Side-chain recognition of Terrisporobacter aldoketomutase by a minibinder

Target, aldoketomutase from Terrisporobacter: MKFQWTTIQVTNLDNSLKFYKDLLGMKISRVIEGGNHQIVMLGEDDDAKIELIPISTASKENLGNGVSIGIAFKQLDDLVEKIKSKNIPVVGPITPMPDIRFFFVNDPDGYTIQLLDE

Starting binder, 93 residues: QRRLSAREREFIRAFSFLLQKELQSRAGLSDINRQMNAFMRLFYRAYLEIAEGESREEIVRDIKRRIDSMPGLSEEEKRIAKDTLEEFLRFLQ

Predicted structure:
């Protein structure tokens, strides 16, 4: 058994791509055309993916709730400084013990990303 | 220092997320990084003391007194931290 992907609904695909692709550095692995919208999958070929599905007119009240996505990065300190330079709030470092640290950041729709060292 | 097991690391991450969300949505911490670290260190220390044979009731009571004495916390923040302590300890048992 292998976890394949998670799907999140987003209000603006371009804003989500600026966050996940341009800011966090995630790779577009697949683009799926459907009607007047694109569906984008992010992640390396052998990794689980994040799938972005834009909503056009659906209710937005449940976006960002009940989900935390953990992502590990090689240059976490550099990434955190880059995120802060964009005026995006970052919670952390959270270091309950010396051998663990992490940060939290919200994507444009309120989905929580936990940022980890590789 | 004692190293964290994989189970302990996962619980710390999960409860830090819940505590962060609860405090930000309800209490509005101005110094969230410092407060989060203080609470999570206190919770994990309580877990270790209970695991080493200390009375759960005495440890919980002592930690709640420490939370009540922390400067710069609103009453709502204190209540949230105390409730989260009970949840944290239940999951680690």
């Amino acid at each position: 058994m292998k976890f394949q992907w998670t799907t999140i609904q987003v209000t603006n695909l371009d804003n989500s791509l600026k966050f996940y692709k341009d800011l966090l550095g995630m790779k577009i692995s697949r683009v799926i055309e459907g009607g007047n919208h694109q569906i984008v999958m992010l992640g390396e070929d052998d990794d689980a993916k994040i799938e972005l599905i834009p909503i056009s007119t659906a209710s937005k009240e449940n976006l960002g709730n009940g989900v935390s996505i953990g992502i590990a990065f090689k240059q976490l300190d550099d990434l955190v400084e880059k995120i802060k330079s964009k005026n995006i709030p970052v919670v952390g470092p959270i270091t309950p013990m010396p051998d663990i640290r992490f940060f939290f950041v919200n994507d444009p729709d309120g989905y929580t990303i936990q940022l980890l060292d590789e | 220092q004692r190293r964290l097991s994989a189970r302990e690391r996962e619980f710390i991450r999960a409860f830090s997320f819940l505590l962060q969300k609860e405090l930000q949505s309800r209490a509005g911490l101005s110094d969230i990084n410092r407060q989060m670290n203080a609470f999570m260190r206190l919770f994990y220390r309580a877990y270790l003391e209970i695991a080493e044979g200390e009375s759960r009731e005495e440890i919980v009571r002592d930690i709640k007194r420490r939370i009540d004495s922390m400067p710069g916390l609103s009453e709502e923040e204190k209540r949230i931290a105390k409730d989260t302590l009970e949840e944290f300890l239940r999951f680690l048992q």

The site combines a target strand surface, including F104, T112 and Q114, with the largely hydrophobic loop from V90 to F102, which carries the acidic D99. The binder meets it with its N-terminal loop and first two helices. All structures and binding effects described here are computed, not measured. Every mutation is in the binder and is made on the baseline, the best design so far.

The first mutant is Q1N+R3K+K21H. Q1 and R3 graze target P98 and D99, while K21 hydrogen-bonds to target T112. Predicted binding deteriorates, and no reliable pose emerges. Histidine may be too short to reach T112, but its effect is not isolated.

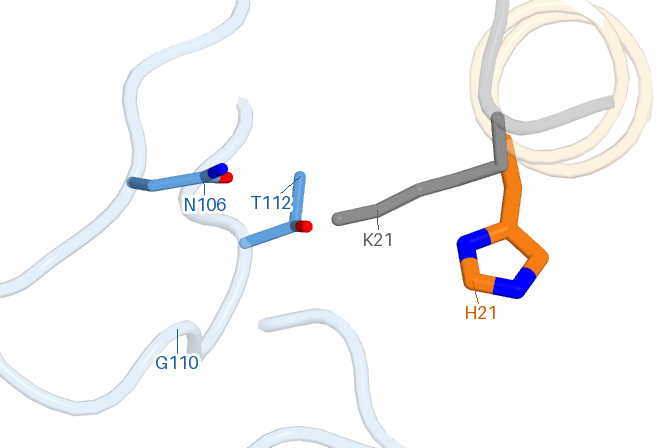
K21H near target N106, G110 and T112, with the old side chain gray, the new one orange and target residues blue. The close-ups each come from a single predicted structure, whose polar contacts are dashed; the text follows the consensus of the predictions, so the two can differ.

In I12M+R13M+K21S, the original I12 packs on target P96, I100 and F102, R13 on F102, Q114 and L116, and K21 bonds to T112. For this mutant, predicted affinity falls. The pose is uncertain, so no individual loss can be traced.

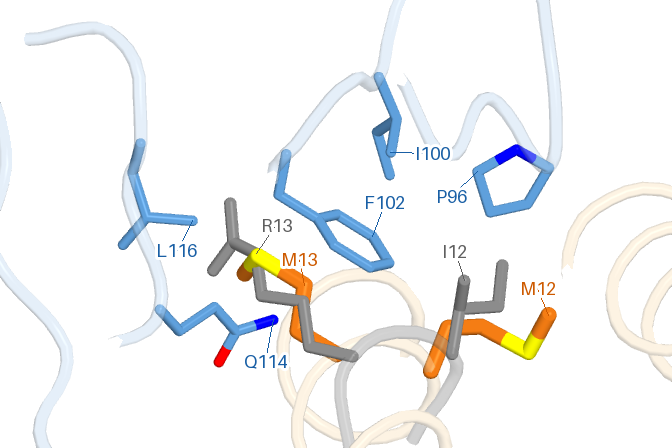
R13M and I12M beside target I100, F102, Q114 and L116.

L4R+F17N+Y44W alters L4, on target M97 and I100; F17, on S68, F104 and T112; and Y44, on M97. The computed effect is detrimental, with no dependable placement. Polar replacements at 4 and 17 plausibly suit these packing roles poorly.

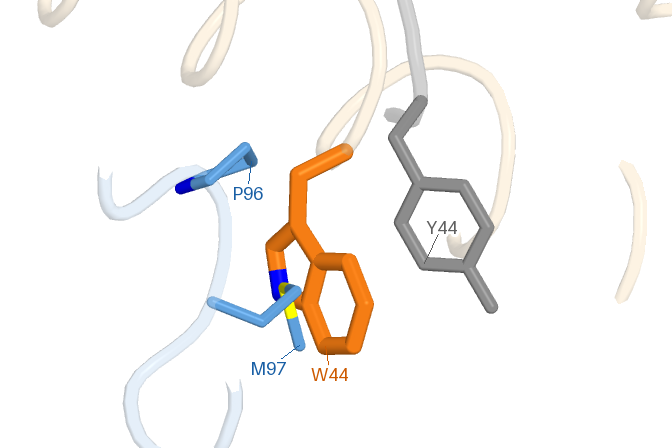
Y44W near target P96 and M97, overlaid on the baseline pose.

R3H+R13E+N37Y changes the peripheral R3, the packed R13, and N37, which hydrogen-bonds to the backbone of target P93 and T95. Our model suggests that this hinders recognition, and it finds no convincing pose. Tyrosine probably cannot reproduce the small amide's bonds, though the charge reversal could also matter.

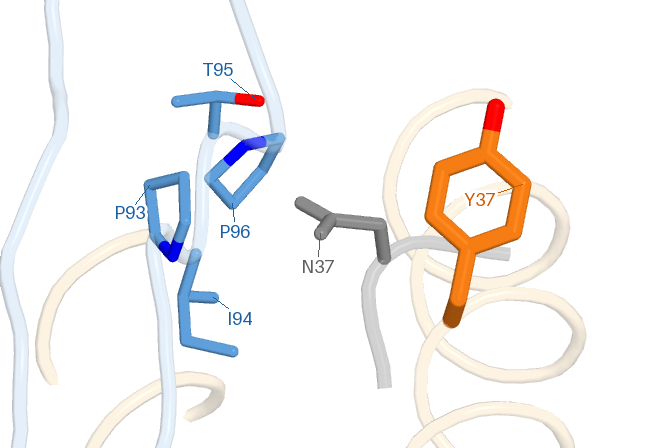
N37Y beside target P93 to P96, overlaid on the baseline pose.

R9K replaces an arginine that packs on target I100, forms a salt bridge with D99 and bonds to its backbone. The predicted affinity exceeds that of the baseline, and R9K is carried forward. Lysine keeps the backbone bond and I100 contact, and packs against D99 without the salt bridge. Close fit may matter more here than charge pairing.

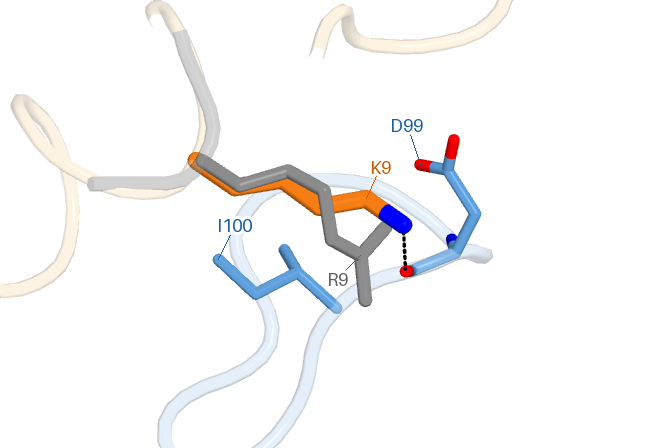
R9K beside target D99 and I100.

I12L rearranges the branching of a side chain resting on target P96, I100 and F102. This mutant should bind much less tightly. Leucine retains only P96, and binder K9 loses its hold on D99, suggesting that in this background the change disturbs neighboring contacts too.

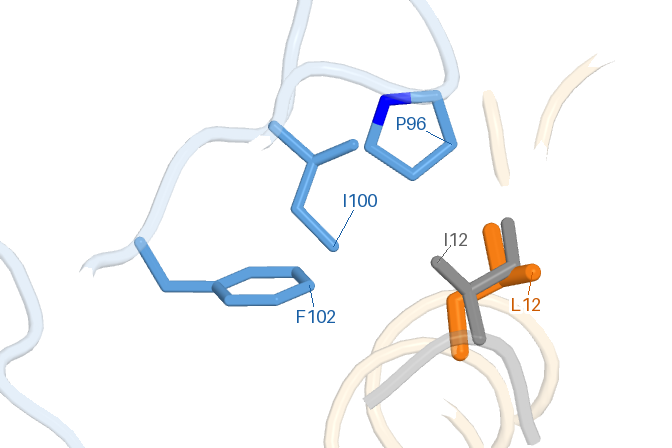
I12L among target P96, I100 and F102.

In Q20L+N33T+M40L, the baseline Q20 touches target F104, N33 bonds to the G92 backbone, and M40 rests on P96. Predicted binding improves, and this becomes the baseline. T33 and L40 preserve their predecessors' contacts, while L20 spans V91 and F104. Leucine plausibly suits that nonpolar patch better than an amide, although the gain belongs to the set.

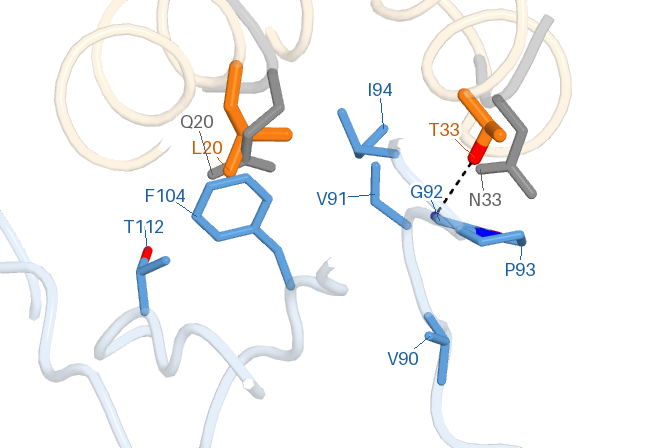
N33T and Q20L near target V91, G92 and F104.

R3K+L4M+I12L involves R3, which brushes target D99; L4, now packed on M97, D99 and I100 and bonded to D99 through its own backbone; and I12, on I100 and F102. Computed affinity stays level, and the baseline stands. M4 reproduces the leucine's contacts, and this time L12 keeps I100 and F102 while adding P96.

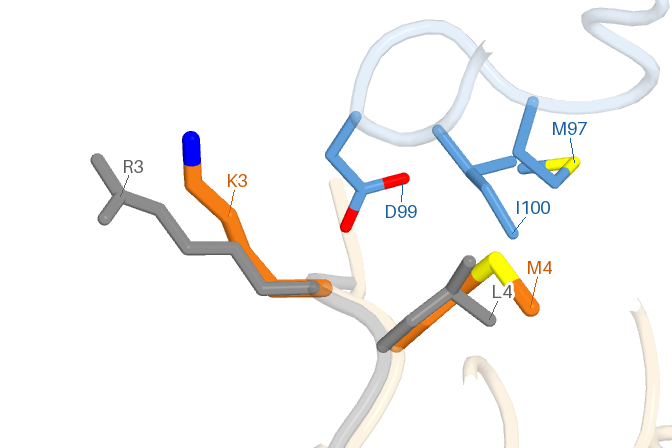
L4M and R3K beside target M97, D99 and I100.

R2E+L4F+R41M changes R2, at the fringe of target M97; the packed L4; and R41, which bonds to the backbone of T95 and P96. The predicted effect is strongly detrimental. F4 retains only M97, and M41 forms neither bond. A rigid ring may fit poorly beside D99 and I100, and E2 brings a like charge near D99.

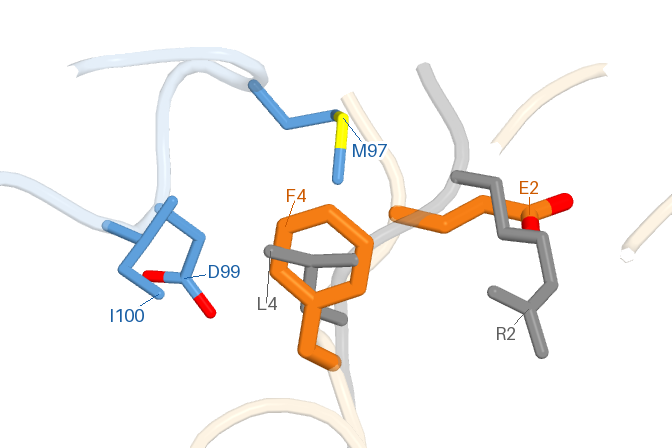
L4F and R2E near target M97, D99 and I100.

L4N+L29D+I32K makes three hydrophobic residues polar: L4 on target M97, D99 and I100, L29 on P89, and I32 on V91. Our model suggests that this greatly hinders recognition. K32 still touches V91, but N4 and D29 disengage, and binder I12 slips off I100 and F102. Lost nonpolar packing is the likely cause.

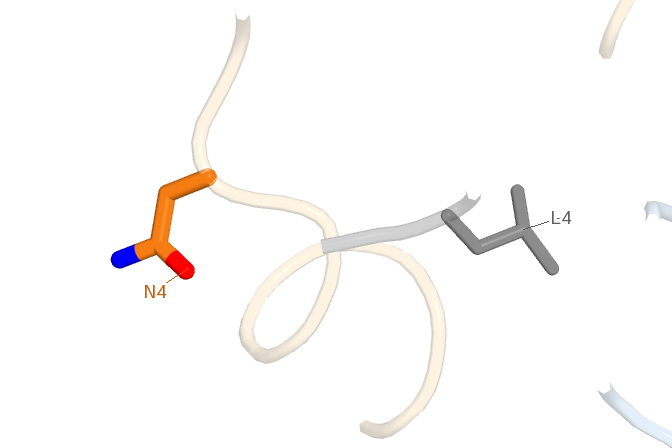
L4N with the baseline binder overlaid on the mutant pose and no target residue close enough to draw.

In R2D+S16T+Y44F, the original R2 skims target M97, S16 sits against F102 and F104, and Y44 packs on M97. Predicted affinity trails the baseline by a wide margin. T16 and F44 keep their partners, but D2 makes no stable contact and binder L4 releases D99. Repulsion between D2 and target D99, or crowding by the added methyl at 16, could contribute.

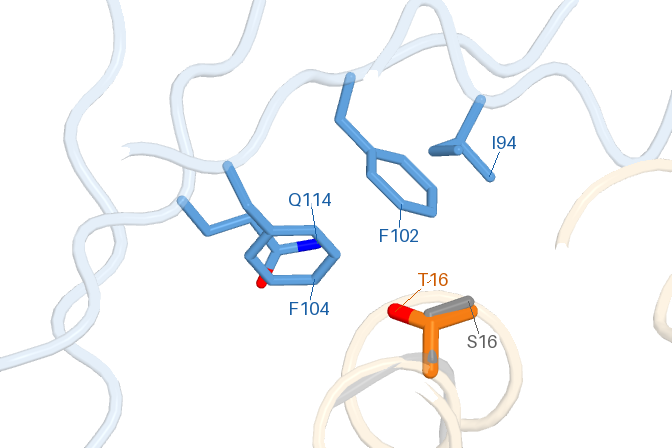
S16T near target I94, F102, F104 and Q114.

E58D shortens a residue of the third helix that has no lasting target contact. The mutant should bind about as well as the baseline, which is retained. Aspartate keeps the charge and likewise stays off the interface.

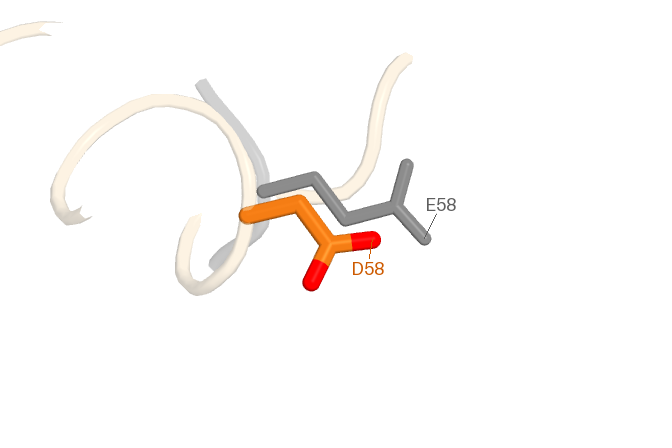
E58D, with no target residue close enough to draw.

L4M+R26V+R41G changes L4, on target M97, D99 and I100; R26, outside the interface; and R41, bonded to the T95 and P96 backbone. Predicted binding improves, giving a new baseline. M4 keeps the leucine's contacts, V26 stays clear of the target, and G41 gives up the arginine's bonds. Those bonds appear dispensable, but the contacts do not explain the gain.

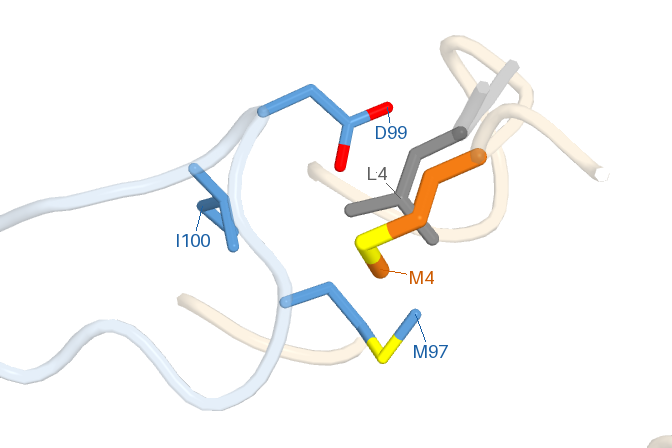
L4M against target M97, D99 and I100.

I12L is now made on this baseline, where isoleucine touches target I100 and F102. Computed affinity stays level, and isoleucine remains. Leucine holds I100 and trades F102 for P96. Set against the earlier single mutant, this suggests that its cost depends on the surrounding residues.

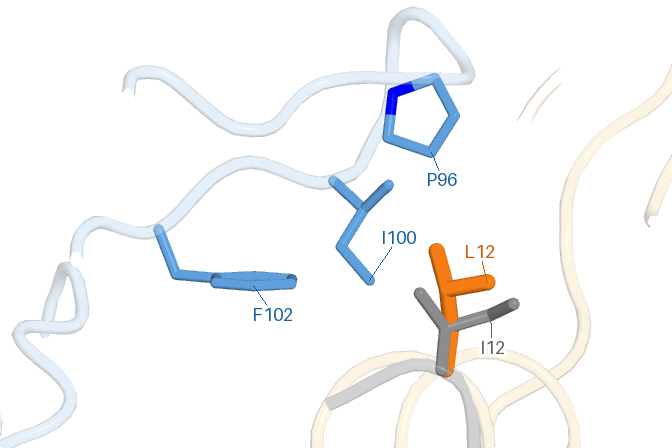
I12L beside target P96, I100 and F102.

F11L+I12L+I80V combines that same mutation with changes to F11 and I80, neither in steady contact with the target. The predicted effect is detrimental. L12 reaches target P96, I100 and F102, so lost contacts offer no explanation. Since I12L alone is neutral here, the smaller residues at 11 and 80 may loosen the binder's own packing.

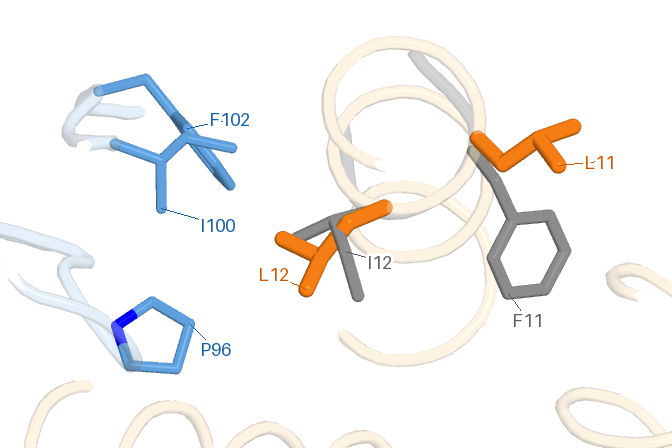
I12L and F11L, with target P96, I100 and F102.

T33S removes a methyl from the residue that packs on target G92 and bonds to its backbone. Our model suggests that recognition is essentially unaffected, and threonine stays. Serine makes the same contacts, so a small hydrogen-bonding side chain seems sufficient.

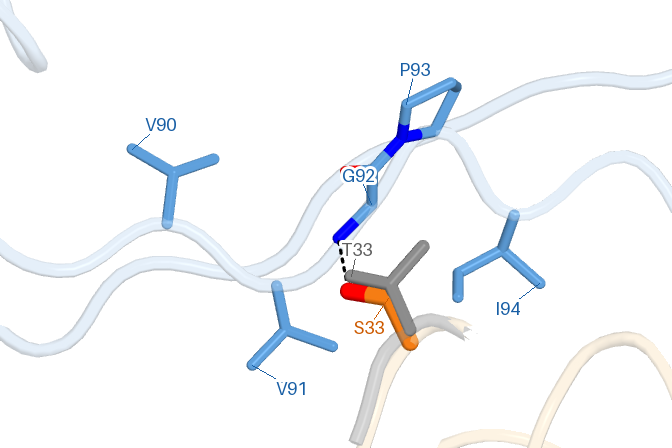
T33S beside target V90 to I94.

S16A+Y44M+R45L alters S16, against target F102 and F104; Y44, on M97; and R45, at the edge of P96 and M97. Predicted affinity falls far short of the baseline, and the pose becomes unreliable. Losing the serine hydroxyl or the tyrosine ring could matter, but their effects cannot be separated.

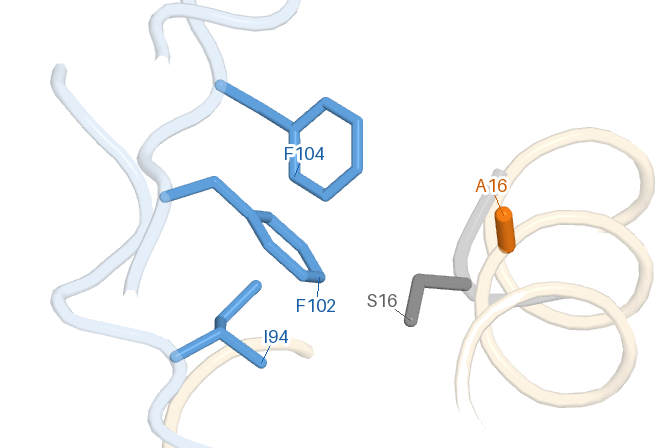
S16A near target I94, F102 and F104.

R3P replaces an arginine that only grazes target D99. The mutant should bind about as well as the baseline and is not adopted. Proline makes the same glancing contact, suggesting that this position needs no charge.

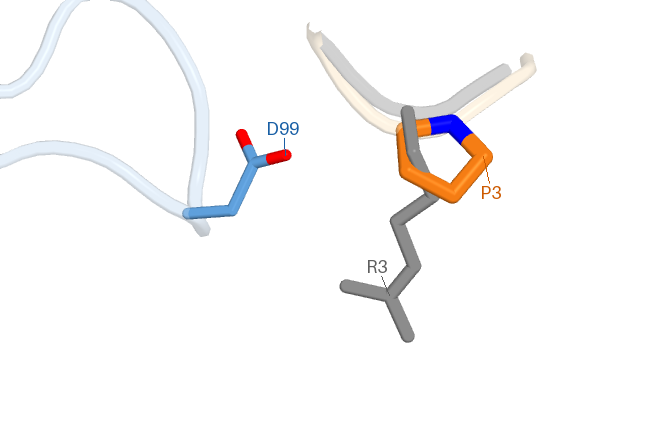
R3P near target D99.

The best design overall carries L4M+R9K+Q20L+R26V+N33T+M40L+R41G. It has a confidently modelled interface and is predicted to bind far better than the starting binder.

Final binder: QRRMSAREKEFIRAFSFLLLKELQSVAGLSDITRQMNAFLGLFYRAYLEIAEGESREEIVRDIKRRIDSMPGLSEEEKRIAKDTLEEFLRFLQ

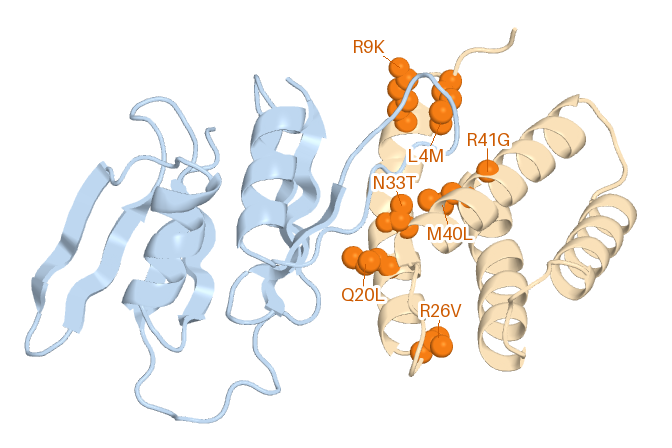
The final complex, with the target pale blue, the binder pale orange and mutated side chains as orange spheres.

For this target, the predictions favor nonpolar packing combined with hydrogen bonds to the loop backbone. Binder position 4 suits methionine or leucine against target M97, D99 and I100, and position 9 prefers lysine to arginine beside D99. Isoleucine is the safer choice at 12, over target I100 and F102. Binder L20, I32, M36, L40 and Y44 cover the hydrophobic surface formed by target V91, I94, P96, M97 and F104. Threonine or serine at 33 and asparagine at 37 supply bonds to the backbone of target G92, P93 and T95.

Binder R13, S16, F17 and K21, which lie across target F102, F104, T112 and Q114, are best retained, though they were changed only in combinations. With the same caveat, the predictions disfavor polar or aromatic residues at 4, acids at 2, charges at 29 and 32, replacement of N37 or Y44, and trimming F11 and I80. Positions 3 and 58 tolerate some change, and arginine at 41 appears unnecessary.